Q: What surface of the target does this minibinder cover?

A: The target is a general stress protein with an FMN-binding split barrel domain, from Candidatus Aminicenantes. The binder lies across a partly hydrophobic helical stretch and neighboring strands and loops rich in charged residues. All structures and binding effects here are computed, not measured.

Q: The target sequence is: MKKSCLDLIASCPDVVLTTIGDDGVPQARVMFNLRGPRYPQLQEYLRPLDGTFRYYLDTKTSSSKIRDVRSRPQASLLFCRPEIYFSLMLAGDLAVDEDPVLRRELWRPGWETYYPAGPEDPDYTILRFDSRYGRGWNGSVNYFFDLREKR

The starting binder is: SSSSSGPFTPKFEENEKGEPVLPAGKFSLAKSLLEALERIKDNPDLDDLEDMKEGAEELAEALKTIKLTPEQRKVVSEIKDILEEMAEKLEKQ

The two are predicted to dock like this:
Amino acid sequence: MKKSCLDLIASCPDVVLTTIGDDGVPQARVMFNLRGPRYPQLQEYLRPLDGTFRYYLDTKTSSSKIRDVRSRPQASLLFCRPEIYFSLMLAGDLAVDEDPVLRRELWRPGWETYYPAGPEDPDYTILRFDSRYGRGWNGSVNYFFDLREKR
Amino acid sequence: SSSSSGPFTPKFEENEKGEPVLPAGKFSLAKSLLEALERIKDNPDLDDLEDMKEGAEELAEALKTIKLTPEQRKVVSEIKDILEEMAEKLEKQ
């Protein structure tokens, strides 16, 4: 099941990130999937992380997502291909990643449209998502897998 | 052909003395991998293990020709130890 979920993730150009807003209401938006088909060099670079279900996202530092994450780190990622009835929700935690080398490695040409000063733009932030579990529908069954250590 | 010979061609970088070293980006990823493995090591899944073992073996092979700092050696060693422990748990199932 996890292998087909990794294939799903690699096939999705976008991902829906849901964070917890100030009032406790879930806040969802579409994000670039850095593991998706638009970023083959990132797929290669990040491939060692596949079995861990750790994911990275770029976002503007000024966005409300950053405030949400700092207040409540719980979040979810939704990957879906509705045309084949396949979806995966990863539930886990977000953090602002502090590694400047990784932040530079994840930068993609063309992102100047969003971050005009380039990879050193102060409004360019990398979020790190660590999965606790995944669940979804694969067209036939509801499925679930648990990644959390039992402590 | 139209293949892109992108900026990711070199496998290794050199320090100020011209010695081959582990590129900073690869070490950052190795540290990330170690952190992520620590979170999941007690609940391994068979589907993931073969890919993880292959990745660890590729890393070890690539590193035979470069000198690691003590910090880098520690991270690589811990990754290998965790993957071996996870493999043992799966073989008992």

What happens when binder Arg39, in the first helix, changes to Gln?

A: Predicted binding is stronger. Arginine only rests against target Asp130, while glutamine also hydrogen-bonds to it and to target Arg148. A neutral amide probably suits these mixed charges. This design becomes the incumbent, the best so far and the basis for further substitutions.

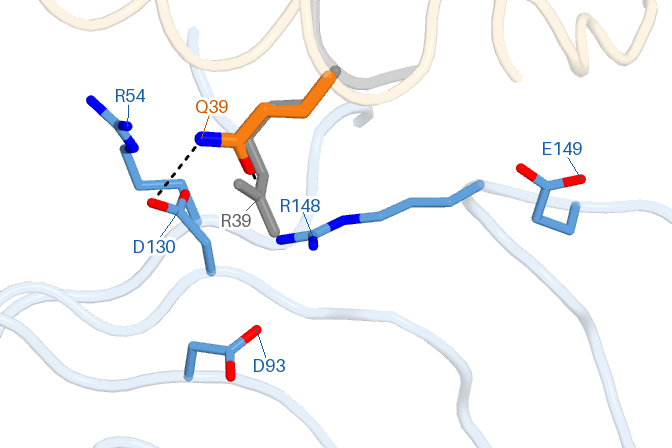
Binder Arg39 (gray) to Gln (orange), with target residues including Asp130 and Arg148 in blue. These views use one predicted model apiece and draw its polar contacts as dashes; some don't hold up in repeat predictions, and the text doesn't count them.

Q: And binder Glu35 to Asp, a turn away?

A: Predicted binding is about the same. Both acids form a salt bridge with target Arg54. Aspartate also lies against that arginine, but its nearness to target Asp130, another acid, may offset this. Glu35 stays.

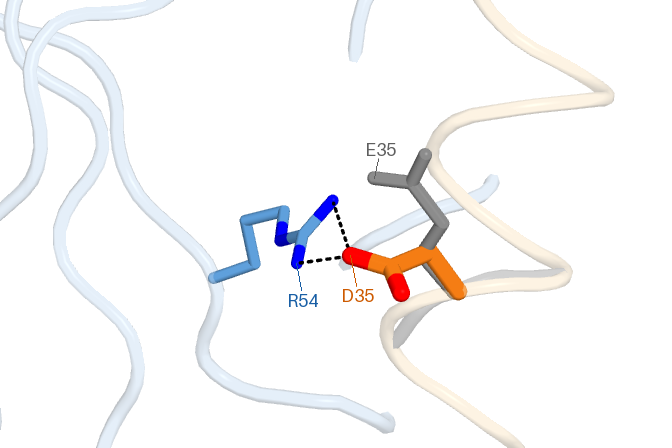
Binder Glu35 to Asp, with target Arg54.

Q: What about Leu29 to Phe with Ser32 to Asn, in the same helix?

A: Predicted binding is far weaker. In the incumbent, Leu29 nestles among target Tyr45, Leu46, Pro48 and Leu49, and Ser32 hydrogen-bonds to target Arg54 and Tyr56. Larger residues may not fit, but this design cannot be placed reliably on the target, and neither substitution can be singled out.

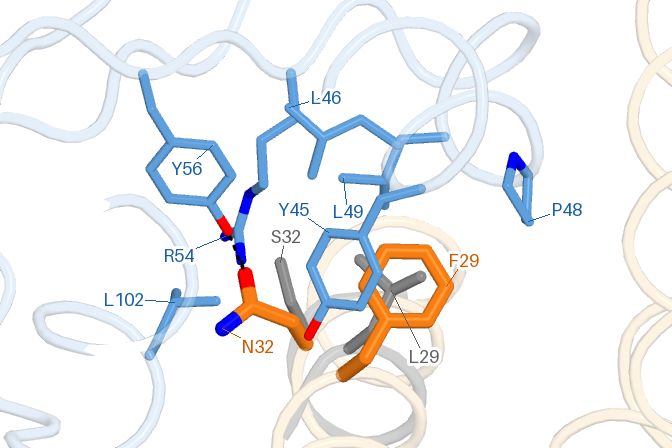
Binder Leu29 to Phe and Ser32 to Asn, with target Tyr45, Leu49, Arg54 and Tyr56.

Q: Suppose binder Ala24 and Ala36 both change to Gly?

A: There is little change in predicted binding. Position 24 only grazes target Val101 either way. Gly36 gives up most of alanine's contact with target Thr52 and Arg54, and binder Ile40 leaves Thr52, while binder Gln39 gains packing against target Arg148. The incumbent keeps both alanines.

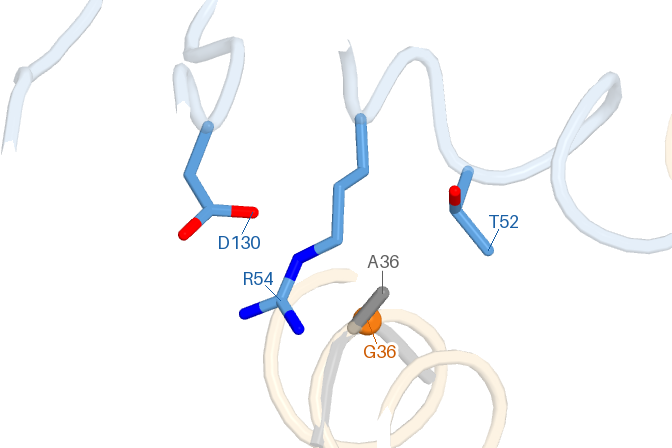
Binder Ala36 to Gly, with target Thr52, Arg54 and Asp130.

Q: And binder Ser32 to Met with Ala36 to Lys?

A: Predicted binding is much weaker, with no dependable model of the complex. Methionine cannot reproduce serine's hydroxyl hydrogen bonds, and lysine would bring bulk and positive charge beside target Arg54. Either could be responsible.

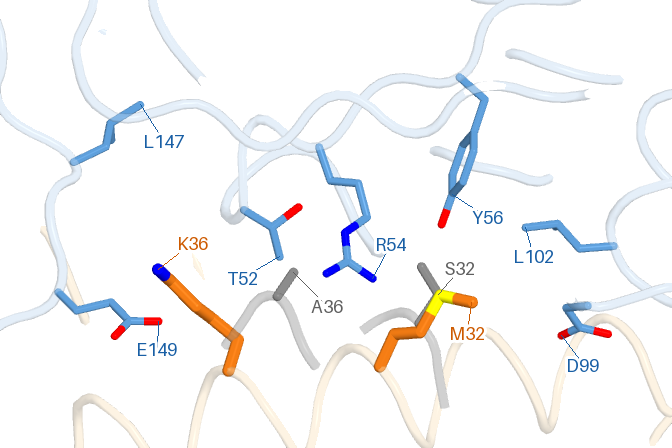
Binder Ser32 to Met and Ala36 to Lys, with target Thr52, Arg54 and Tyr56.

Q: How about Glu35 to Asp with Ile40 to Arg, both in the binder's first helix?

A: This pair gives stronger predicted binding. Asp35 keeps the bridge to target Arg54. Ile40 touches target Thr52 and Leu147; arginine retains Leu147 and hydrogen-bonds to the backbone of target Gly51, despite the like charge of target Lys2 nearby. Outlying contacts also appear: binder Phe8 meets target Gly51, binder Lys11 forms a salt bridge with target Glu44, and binder Lys26 leans on target Tyr45.

Since Asp35 alone is neutral, Arg40 probably supplies the gain, at least in its company. Both carry forward in the new incumbent.

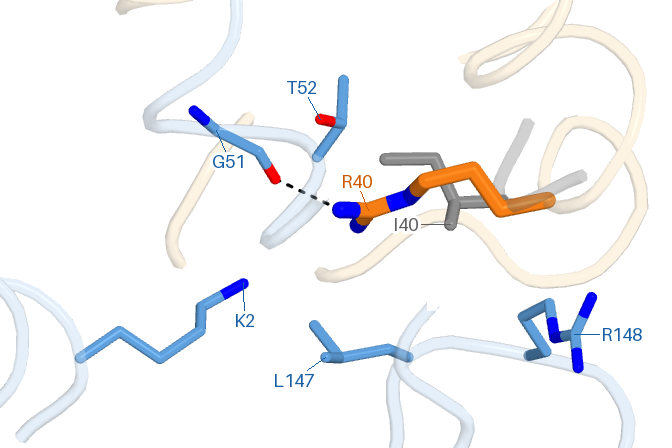
Binder Ile40 to Arg, with target Lys2, Gly51, Thr52 and Leu147.

Q: What if binder Gln39 now returns to Arg?

A: Predicted binding becomes far weaker. Arginine gains a salt bridge with target Asp130 and a backbone hydrogen bond with target Glu149, but loses glutamine's hydrogen bonds and approaches target Arg54 and Arg128. Repulsion may explain why the binder shifts and loses the outlying contacts.

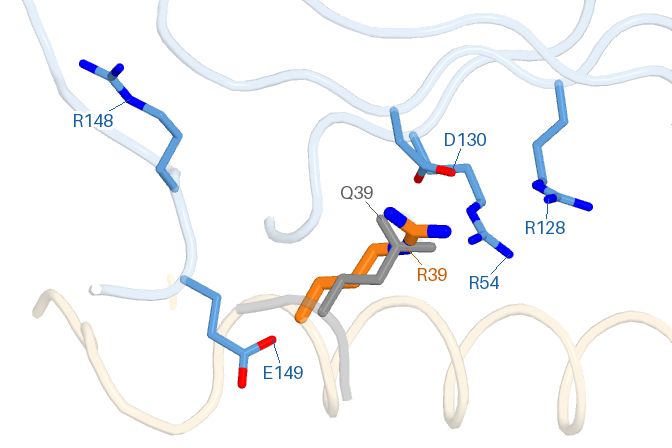
Binder Gln39 to Arg, with target Arg54, Arg128 and Asp130.

Q: And binder Leu29 to Ile?

A: Predicted binding is weaker. Isoleucine keeps target Tyr45, Pro48 and Leu49 but misses Leu46, and binder Ser28, Leu33 and Leu37 also lose contacts. Branching nearer the backbone seems to fit this hydrophobic patch less well.

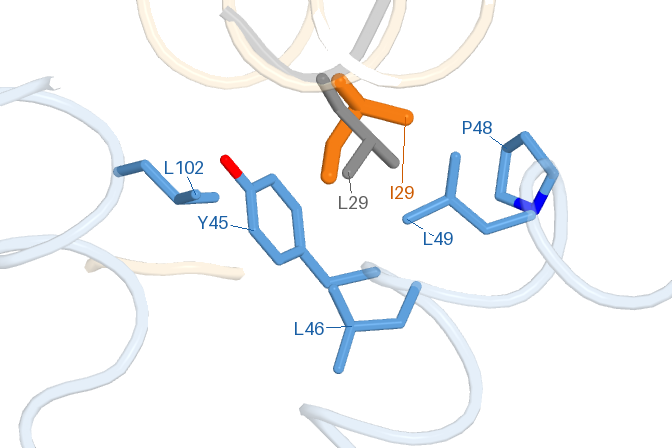
Binder Leu29 to Ile, with target Tyr45, Leu46, Pro48 and Leu49.

Q: What does Ser4 to Asn do, in the binder's opening loop?

A: It leaves predicted binding essentially unchanged. Serine just brushes target Arg47 and asparagine finds no lasting partner, so little seems at stake. The incumbent stands.

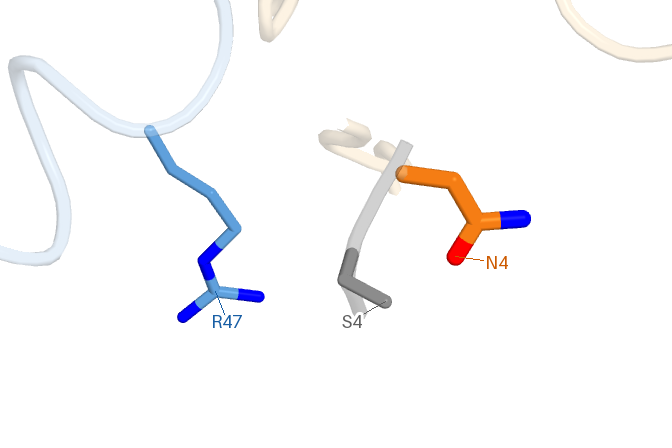
Binder Ser4 to Asn, with target Arg47.

Q: What about binder Lys26 to His in the first helix, with Asp45 to Glu in the following loop?

A: Predicted binding is far weaker. Histidine largely loses lysine's contact with target Tyr45, while either acid at position 45 pairs with target Lys2. The outlying contacts of binder Phe8 and Lys11 also go. This design alone cannot divide the blame.

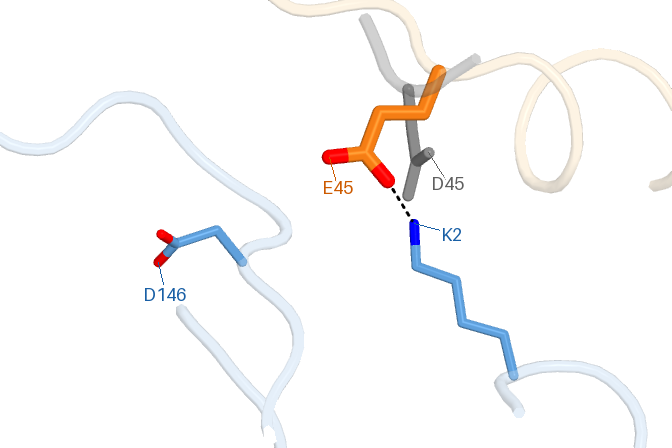
Binder Asp45 to Glu, with target Lys2 and Asp146.

Q: And binder Asp35 to Phe, with Asp51 to Glu in the second helix?

A: The result is much weaker predicted binding. Phenylalanine forfeits the salt bridge to target Arg54. Where Asp51 hardly reaches target Lys3, glutamate bridges to it and touches target Leu6 and Gly51, but nears the like-charged target Asp50. The binder moves and sheds its outlying contacts; either substitution could contribute.

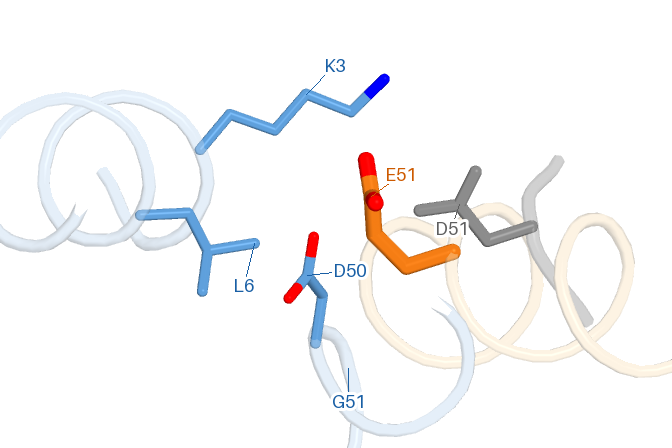
Binder Asp51 to Glu, with the old binder overlaid on the new pose, beside target Lys3, Leu6, Asp50 and Gly51.

Q: How does binder Arg40 to Leu fare with Asp47 to Phe, in the second helix?

A: It is predicted to bind far more weakly. Leucine touches target Thr52 but cannot make arginine's hydrogen bond to target Gly51. Phe47 settles against that glycine, whereas aspartate only skims target Lys2. The binder shifts and loses the outlying contacts, and new contacts from its Leu46 apparently do not compensate.

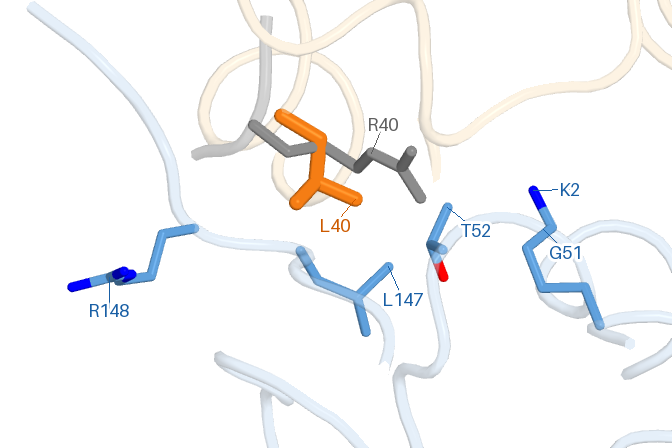
Binder Arg40 to Leu, with target Gly51, Thr52 and Leu147.

Q: And Gly25 to Arg, early in the binder's first helix?

A: Predicted binding is much weaker. The backbone hydrogen bond to target Tyr45 survives, and the new side chain lies against target Tyr45 and Glu105. Making room for it may be what displaces the binder and breaks the outlying contacts.

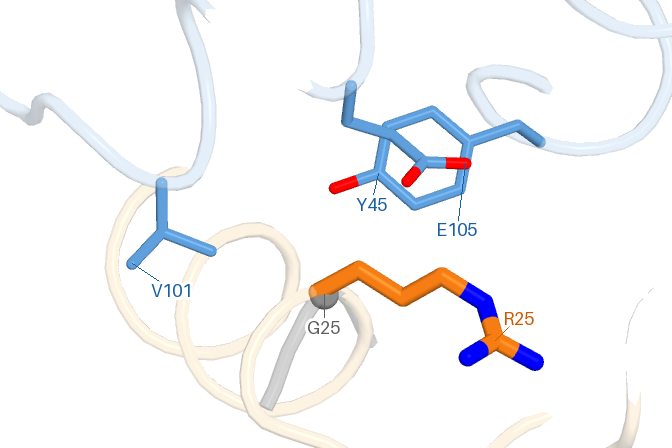
Binder Gly25 to Arg, with target Tyr45, Val101 and Glu105.

Q: What about binder Asp45 to Glu alone?

A: That is enough to make predicted binding far weaker. The salt bridge with target Lys2 persists, yet the binder shifts and the outlying contacts disappear. Perhaps keeping the bridge with a longer side chain requires a different placement. His26 is therefore not needed to explain the earlier loss.

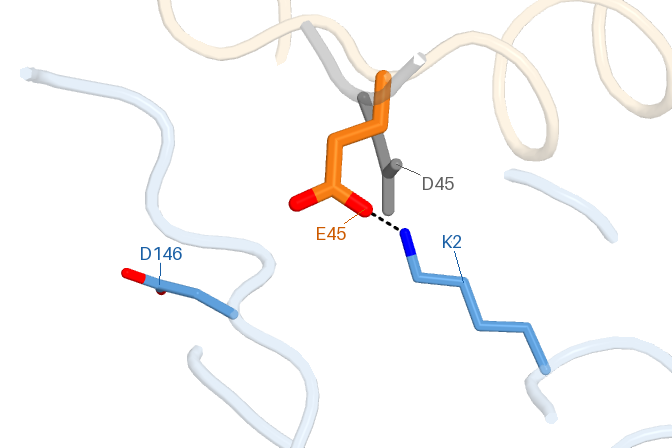
Binder Asp45 to Glu, beside target Lys2 and Asp146.

Q: And binder Leu29 to Ile together with Asp45 to Glu?

A: Far weaker binding is predicted. Ile29 misses target Leu46 and Leu49, and although Glu45 still pairs with target Lys2, the outlying contacts are lost. Each substitution is unfavorable alone, and neither rescues the other.

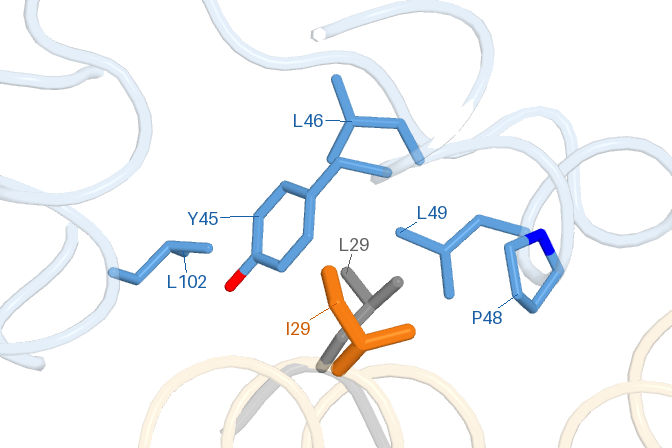
Binder Leu29 to Ile, beside target Tyr45, Leu46, Pro48 and Leu49.

Q: What happens with binder Asp35 to Asn?

A: Predicted binding turns much weaker. Asparagine still touches target Arg54, but a hydrogen bond replaces the salt bridge, and the binder moves off its outlying contacts. The side chains are similar in size, so the negative charge probably matters.

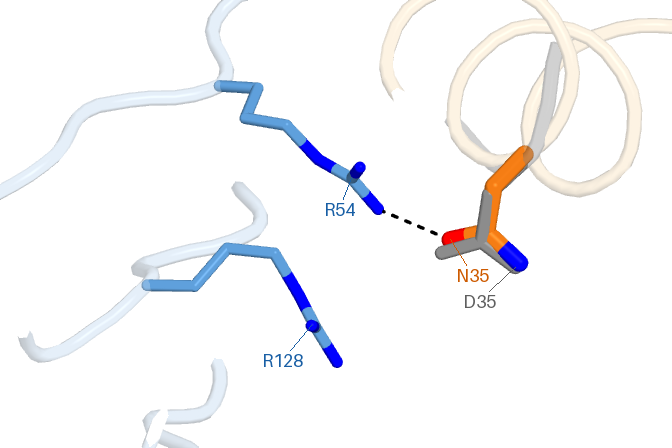
Binder Asp35 to Asn, with target Arg54 and Arg128.

Q: And Phe8 to Leu, in the binder's opening loop?

A: Predicted binding is far weaker. Phenylalanine rests on target Gly51, while leucine holds no stable contact. The binder shifts, and its Lys11, Lys26 and Leu33 lose contacts too. A flat ring against glycine's exposed backbone may help anchor this loop.

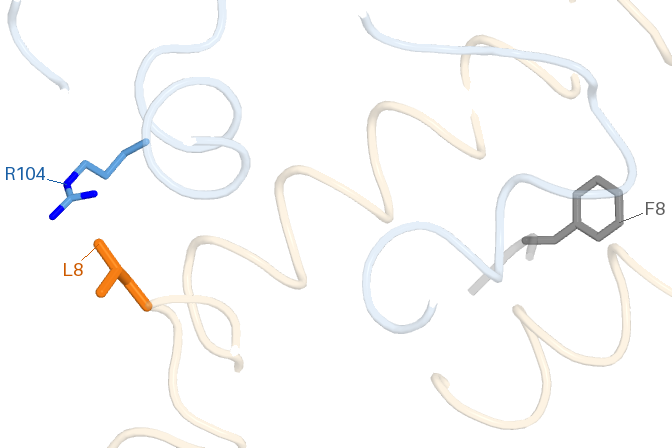
Binder Phe8 to Leu, with the old binder overlaid on the new pose and target Arg104 shown.

Q: What about binder Leu29 to Ile with Arg40 to Leu?

A: This design has much weaker predicted binding. Ile29 loses target Leu46 and Leu49. Leu40 touches target Thr52, Leu147 and Arg148 but lacks the hydrogen bond to target Gly51, and the binder shifts off its outlying contacts. The drop exceeds that of Ile29 alone, suggesting that Leu40 adds to it.

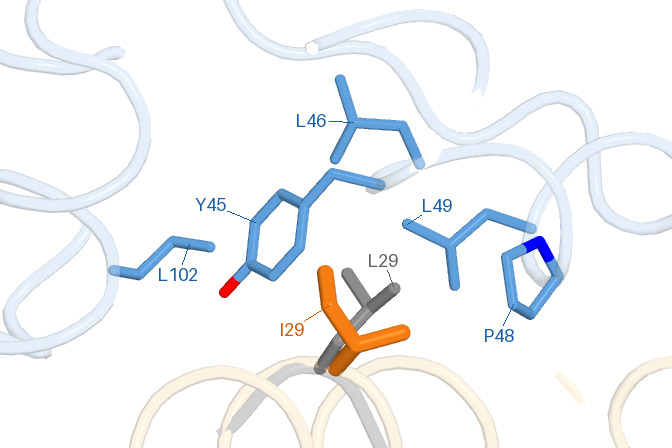
Binder Leu29 to Ile, with target Tyr45, Leu46, Leu49 and Leu102.

Q: Which design is best overall?

A: The incumbent carrying Glu35 to Asp, Arg39 to Gln and Ile40 to Arg. Its interface is modelled with confidence, and its predicted binding is far stronger than the starting binder's.

Its sequence is: SSSSSGPFTPKFEENEKGEPVLPAGKFSLAKSLLDALEQRKDNPDLDDLEDMKEGAEELAEALKTIKLTPEQRKVVSEIKDILEEMAEKLEKQ

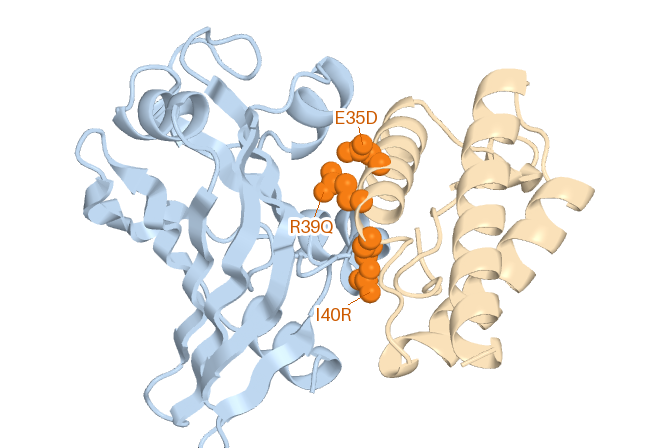
The whole final complex, with the target pale blue, the binder pale orange and side chains that differ from the start as orange spheres.

Q: So what does this target want from a binder?

A: The predictions favor a closely fitted first helix. It offers leucine at position 29 to the patch from target Tyr45 to Leu49, an acid at 35 to target Arg54, a neutral glutamine at 39 to target Asp130 and Arg148, and arginine at 40 to the backbone of target Gly51. Glycine is preferred to arginine at binder position 25. Small residues also look safest at 32 and 36, though that evidence comes from paired substitutions.

In the binder's loops, the predictions favor an aromatic ring at 8 and the shorter acid at 45, facing target Lys2. They argue against isoleucine at binder position 29, losing the charge at 35, arginine at 39, and substitutions that add local contacts while pulling binder Phe8, Lys11 and Lys26 away from their partners.